# Side-chain swaps in a minibinder against a Serratia LysR-type protein

A phenylalanine near the end of the target sequence sat at the heart of this site, its ring touched by two of the binder's helices. The target was an HTH lysR-type domain-containing protein from Serratia sp. Ag1, possibly just one domain of it, and the binder was a 92-residue helical minibinder. All structures and binding changes here came from computation, not from experiment.

Target sequence: MIKLQQLKIFQMVAELGSIRSASVALHLTQPALTRSLKELEAAFEVDLIIRGTSGVTLTEVGTVFNYFTECCF

Starting binder: ENKLRDKIYEKFSEFMKKIIKMIRELIEEKKKEDEKSRKKRLKRFQKYMDLGVKLAKILGKALKTDDEDEFKKLLKELDELEKEFDELLKEQ

This is the structural model for those sequences.
Amino acid sequence: MIKLQQLKIFQMVAELGSIRSASVALHLTQPALTRSLKELEAAFEVDLIIRGTSGVTLTEVGTVFNYFTECCF
Amino acid sequence: ENKLRDKIYEKFSEFMKKIIKMIRELIEEKKKEDEKSRKKRLKRFQKYMDLGVKLAKILGKALKTDDEDEFKKLLKELDELEKEFDELLKEQ
């Protein structure tokens, strides 16, 4: 079962393109954000983000999921 | 403790997982298709997207209220949406 905070973490990471930047904005540790994102991906059994050397981007499914979370809020 | 709100979150999680699975499968099918197959895939994609938006809006309403009668109304909307999803699966 997903939690509201997991959705908010995903949105911030998607908006900023960076787990580091999202951790500063949300005042949470990077390990906490990473754990939350992995729990969210496990809950839906899909990959939502792609971590690269330049930061974070969304998978195709991640882009759809982000659109749905924006519709929630 | 609002048990109706918790029930909505549980139903949302389970239902959205199903919708996301169908969308993922449609995204992965695009590797080999002709024009007719592409139009059918895009039509089904749009229908599942519409369901996902409707579901997300139900959650959004649930987040903005503490009214038990509104939660009951939202649960009925979820039931209707699940019927729409089941009908869409039959069209495969």

That phenylalanine was target Phe68, on a helix that also presented Val61, Val64, Phe65, Tyr67, Cys71 and Cys72. The binder's first helix ran from target Ile2 past Phe44 and Val46 to Glu60, while its second covered the stretch from Val64 to Phe73. Each candidate was built from the best design so far, called the reference, and compared with it. Swaps always name binder residues.

## 1. Phe12Lys

The Phe12Lys variant looked like a worse binder than the reference in the predictions. Phe12, on the first helix, had rested against target Ile2, and with lysine there the complex could not be modelled reliably. A charged amine is probably a poor substitute for an aromatic ring beside such a greasy side chain. The starting design remained the reference.

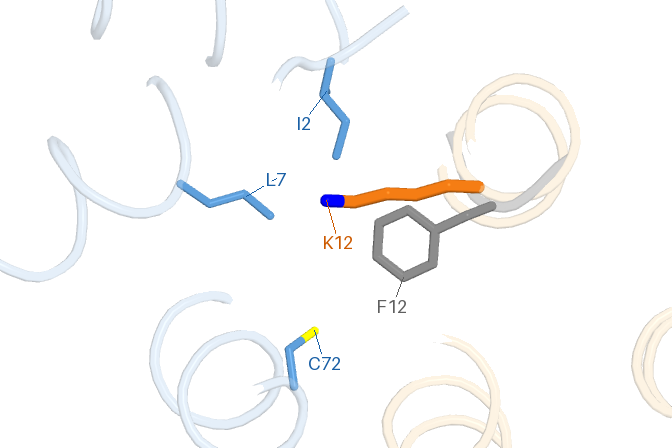
Phe12Lys laid onto the earlier design's pose near target Ile2, Leu7 and Cys72, with the old side chain gray, the new one orange and target residues blue. Only one of the repeated predictions is pictured each time, with dashes for its possible hydrogen bonds; only those that persist from model to model count as bonds in the text.

## 2. Phe12Leu and Ile19Val

Following Phe12Leu and Ile19Val, the binder was predicted to bind more weakly. Both swaps kept hydrophobic character but trimmed the first helix, one beside target Ile2 and the other where Ile19 had only grazed target Phe68. No dependable pose emerged. Greasiness alone may not replace the bulk of Phe12, though the second swap could have contributed. Neither was kept.

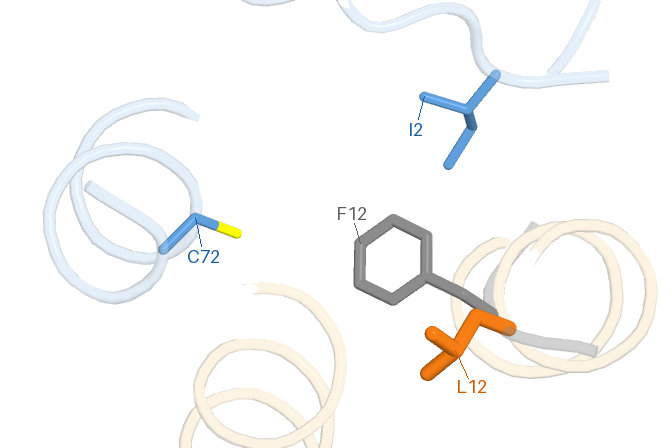
Phe12Leu beside target Ile2 and Cys72.

## 3. Val53Ala

The computed effect of Val53Ala on binding was an improvement. Val53, on the second helix, had touched target Tyr67, Phe68 and Cys71, whereas alanine reached only Tyr67. Elsewhere, binder Ile20 picked up target Phe44 and binder Ala56 picked up target Cys72, while binder Lys17 lost its salt bridge and packing with target Glu45.

The branched valine may have been propping the helices apart, so that a smaller residue let its neighbours settle in. Alanine also suits a helix better. This candidate became the reference.

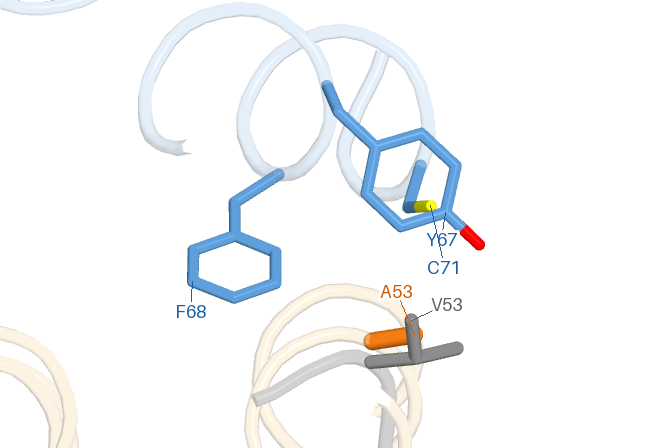
Val53Ala facing target Tyr67, Phe68 and Cys71.

## 4. Ala56Arg

Predicted binding with Ala56Arg worsened sharply. Ala56, a turn further along the second helix, had nestled against target Phe68, Cys71 and Cys72. The arginine variant had no trustworthy placement on the target. Most likely a long, charged side chain found neither room nor a charge partner where a methyl group had fitted. The swap was dropped.

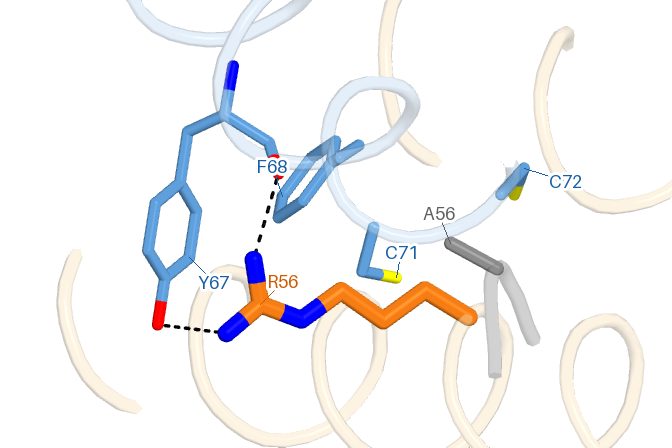
Ala56Arg among target Tyr67, Phe68, Cys71 and Cys72.

## 5. Ile23Lys and Arg24Gln

Modeling suggested that, upon Ile23Lys and Arg24Gln, the binder lost much of its affinity. On the first helix, Ile23 had covered target Val64 and Phe68, while Arg24 had hydrogen-bonded to the backbone of target Glu45 and leaned on Val46 and Val61. The new pose was too uncertain to read. Putting a charge against Phe68 seemed the likelier problem, but the swaps were not separated, and both were discarded.

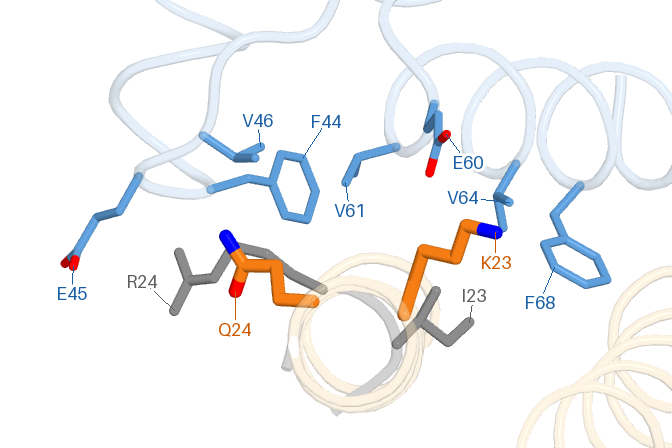
Ile23Lys and Arg24Gln near target Glu45, Val46, Val61, Val64 and Phe68.

## 6. Ala56Ser

The Ala56Ser variant looked like a better binder than the reference when modelled. Serine kept alanine's contacts with target Phe68, Cys71 and Cys72 and added a hydrogen bond to the Phe68 backbone. Set beside the arginine result, this suggested that size was the main constraint here: a polar group could fit if it was small and had a partner. Ser56 was carried forward.

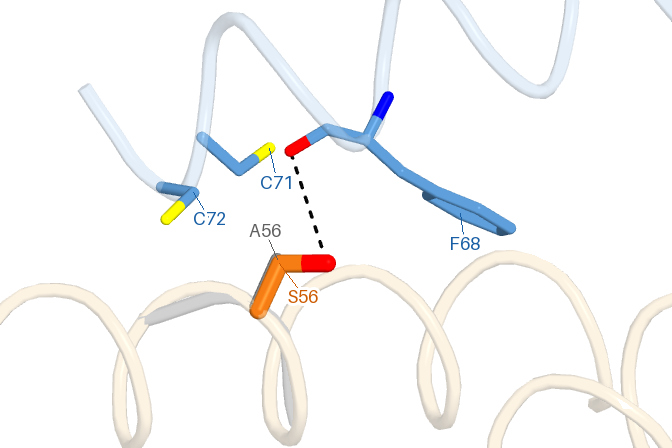
Ala56Ser against target Phe68, Cys71 and Cys72.

## 7. Arg24Lys and Lys57Arg

Following Arg24Lys and Lys57Arg, the binder was expected to bind more strongly. Lys24 reproduced arginine's hydrogen bond to the target Glu45 backbone and its contacts with Val46 and Val61. On the second helix, Arg57 lay against target Cys71 just as lysine had. The unchanged contacts did not explain the gain, and neither swap could be credited alone. Both entered the reference.

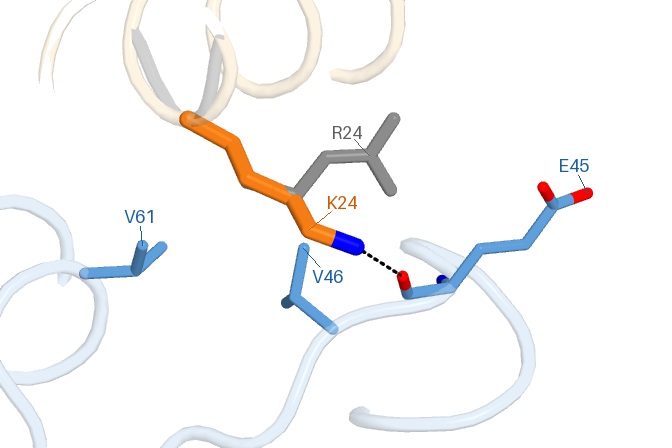
Arg24Lys next to target Glu45, Val46 and Val61.

## 8. Ser13Leu

The predicted effect of Ser13Leu, judged against the reference, was an improvement. Ser13, on the first helix, had been touching only target Ile2, while leucine reached Met1, Ile2 and Phe44. Binder Leu63 also gained contact with target Phe73, and binder Tyr9 let go of target Met1. Leucine probably covered a hydrophobic patch that serine was too small and polar to use. The swap was kept.

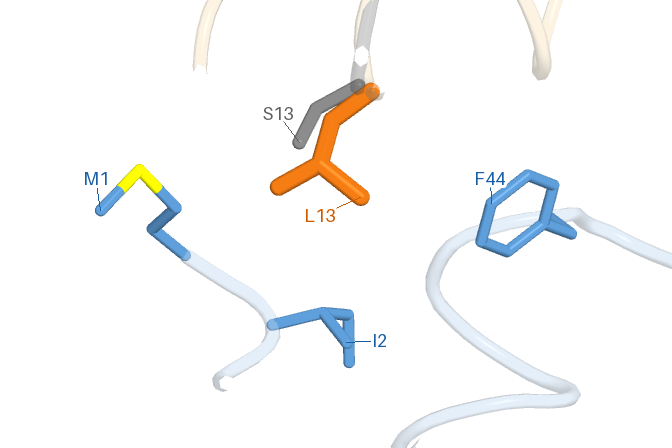
Ser13Leu with target Met1, Ile2 and Phe44.

## 9. Ala53Phe and Ser56Leu

Computed binding with Ala53Phe and Ser56Leu worsened greatly. Ala53 had touched target Tyr67, and Ser56 had sat against Phe68, Cys71 and Cys72, hydrogen-bonding to the Phe68 backbone. With both enlarged, no credible complex was found. Leucine could not make that bond, and crowding would fit the earlier results at both positions, although either swap might have been enough. The reference stood.

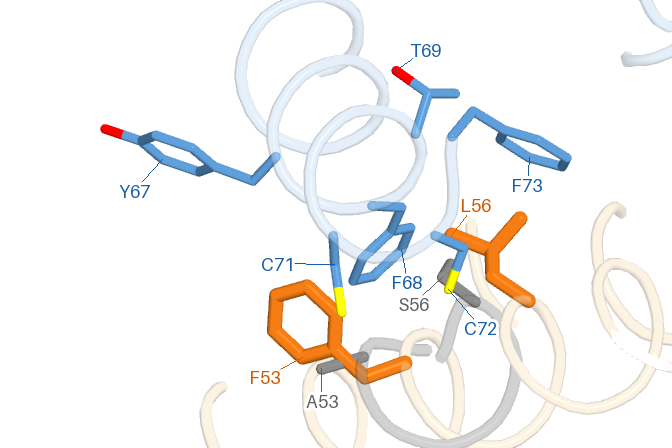
Ser56Leu and Ala53Phe along target Tyr67, Phe68, Cys71, Cys72 and Phe73.

## 10. Tyr48Phe

Modeling suggested that, upon Tyr48Phe, the binder retained its affinity. This second-helix residue only brushed target Phe68, with or without its hydroxyl, so that group apparently did little for the interface. The reference kept Tyr48.

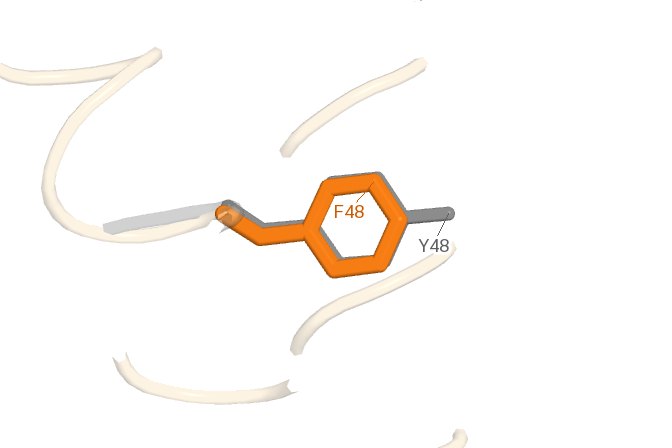
Tyr48Phe, with no target residue close enough to be drawn.

## 11. Ile27Val and Met49Val

The variant with Ile27Val and Met49Val was predicted to be a better binder than the reference. On the first helix, Val27 kept isoleucine's contacts with target Glu60 and Val61. On the second, Val49 held on to target Val64 and Tyr67 but gave up methionine's reach to Phe68.

Binder Ile20 gained target Val61 as binder Lys24 lost it. Binder Ile23 also lost target Val64, and binder Tyr9 lost a hydrogen bond to the target Lys3 backbone. Shorter side chains may have allowed a more comfortable fit, but the contacts gave no clear reason, and neither swap was tested alone. The pair became part of the reference.

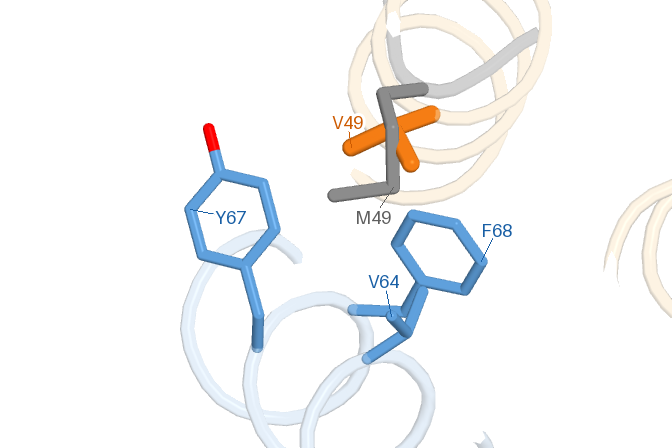
Met49Val beside target Val64, Tyr67 and Phe68.

## 12. Glu1Ser

Following Glu1Ser, the binder was predicted to bind about as strongly as before. Neither residue made a lasting target contact from the binder's N-terminal tip, which probably explained why removing the charge mattered little. The swap was not adopted.

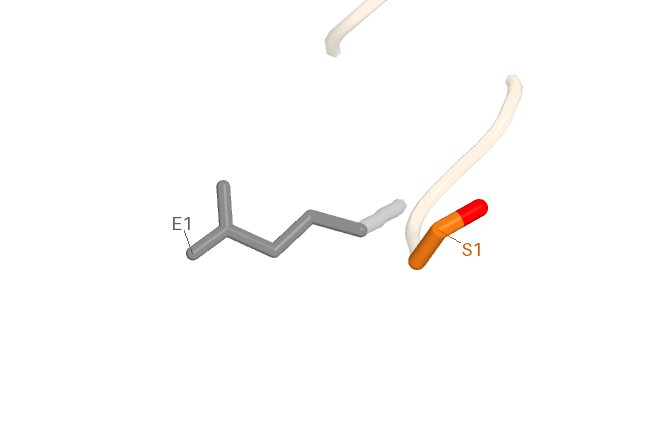
Glu1Ser, with no target residue near enough to show.

## 13. Tyr9Glu

The modelled effect of Tyr9Glu on binding was a reduction. Tyr9, early in the first helix, had lain against target Ile2 and Leu4 and hydrogen-bonded to the backbone of both. Glutamate merely skimmed Met1.

Binder Leu13 traded target Met1 for Phe44, and binder Ile23 regained target Val64. Meanwhile binder Ile20 lost target Phe65, and binder Ser56 lost its hydrogen bond to target Phe68. Tyrosine seemed to anchor the target's N-terminal stretch through both ring and hydroxyl, which a short acid could not imitate. Tyr9 stayed.

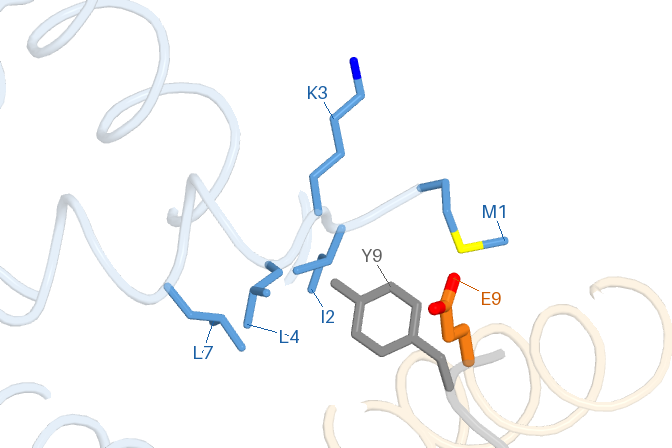
Tyr9Glu near target Met1, Ile2, Lys3, Leu4 and Leu7.

## 14. Met16Leu and Phe45His

Predicted binding with Met16Leu and Phe45His worsened. On the first helix, Leu16 kept methionine's contacts with target Phe44 and Phe68 and added Phe65. On the second, His45 hardly reached target Val64, which Phe45 had covered. Binder Phe12 gained target Leu7 and Cys72, and binder Ile19 gained target Phe68, but binder Ser56 lost its contact with target Cys72.

The added contacts evidently did not make for a better design. The more polar histidine may have been at fault, or the branched leucine may have fitted less well than flexible methionine. Neither swap was retained.

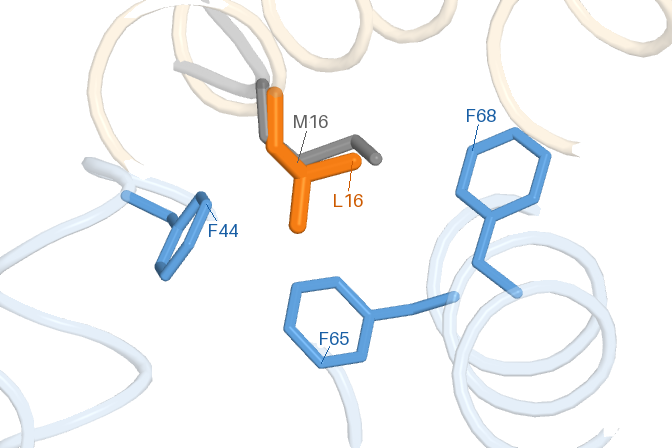
Met16Leu among target Phe44, Phe65 and Phe68.

## 15. Glu10Trp and Ile20Pro

Modeling suggested that, upon Glu10Trp and Ile20Pro, the binder suffered a large loss of affinity. Glu10 had been marginal, just grazing target Met1, but Ile20 had been central, touching target Phe44, Val46, Val61, Phe65 and Phe68. The variant could not be placed with confidence. Proline was the main suspect, since it lacks the backbone NH that a helix needs and would fill that hollow poorly, though tryptophan's share was unknown. Both swaps were dropped.

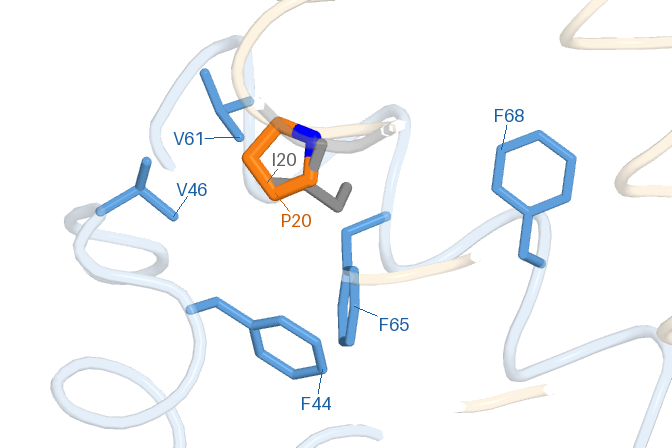
Ile20Pro surrounded by target Phe44, Val46, Val61, Phe65 and Phe68.

## 16. Tyr48Phe and Glu80Asp

The variant with Tyr48Phe and Glu80Asp looked, by prediction, neither better nor worse than the reference. Position 48 again made only glancing contact with target Phe68, and position 80, on the third helix, had no persistent target contact with either acid. The reference was unchanged.

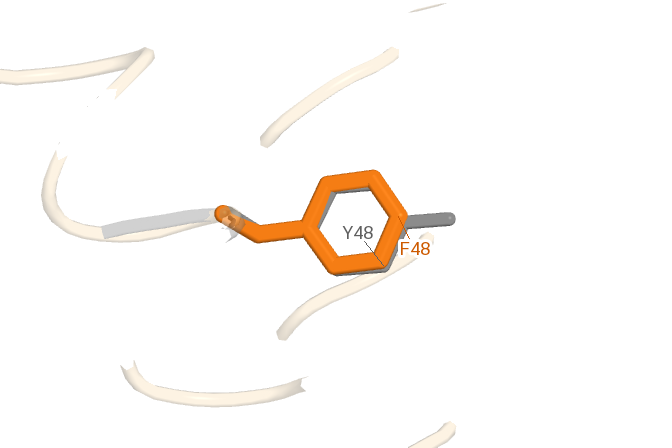
Tyr48Phe, with no target residue within drawing range.

## 17. Ile23Gly and Val27Asn

Following Ile23Gly and Val27Asn, the binder was expected to bind far more weakly. Ile23 had pressed against target Phe68, and Val27 against Glu60 and Val61. No reliable pose remained. Together the swaps stripped hydrophobic surface from successive turns of the first helix and introduced residues that favor helices poorly, so both packing and fold may have suffered. Neither was carried forward.

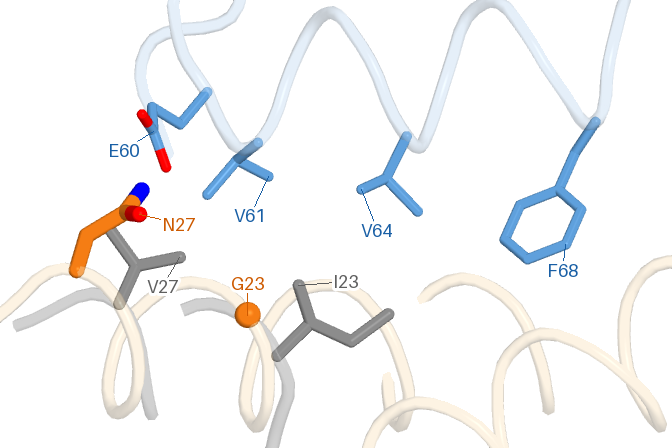
Val27Asn and Ile23Gly opposite target Glu60, Val61, Val64 and Phe68.

## 18. Arg44Ala

The computed effect of Arg44Ala on binding was neutral. Although on the second helix, this position did not consistently touch the target as either arginine or alanine, so its charge seemed dispensable. The reference kept Arg44.

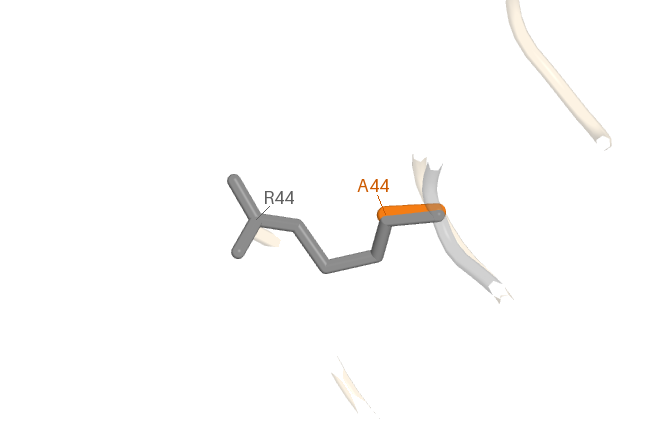
Arg44Ala, with no target residue close enough to appear.

## The best design and what the target wanted

The best design was candidate 11, carrying Ser13Leu, Arg24Lys, Ile27Val, Met49Val, Val53Ala, Ala56Ser and Lys57Arg. It was predicted to bind far better than the start, with a confidently modelled interface.

Final binder: ENKLRDKIYEKFLEFMKKIIKMIKELVEEKKKEDEKSRKKRLKRFQKYVDLGAKLSRILGKALKTDDEDEFKKLLKELDELEKEFDELLKEQ

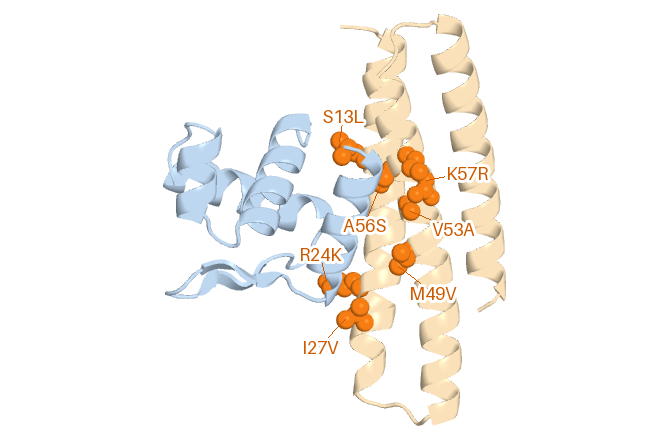
The whole final complex, with the target pale blue, the binder pale orange and side chains that differ from the start as orange spheres.

On the binder's first helix, the predictions favored a continuous hydrophobic stripe. Tyr9 supplied a ring and backbone hydrogen bonds at target Ile2 and Leu4, with Phe12 nearby and Leu13 covering target Met1 and Ile2. Met16, Ile20 and Ile23 surrounded target Phe68, and Val27 met target Val61. At the edge, binder Lys24 bonded to the target Glu45 backbone and binder Lys30 paired with target Glu60.

On the second helix, they favored small residues close to the target: alanine at 53 beside target Tyr67, and serine at 56 bonding to the target Phe68 backbone. Binder Phe45 and Val49 covered target Val64, Arg57 lay on target Cys71, and Leu59 and Leu63 reached target Cys72 and Phe73. The swaps tried at binder positions 1, 44, 48 and 80 made little difference.

The predictions argued against bulk at binder positions 53 and 56, charged or polar replacements for the stripe's hydrophobic residues, and proline or glycine in the middle of the first helix, though several of these warnings rested on paired swaps.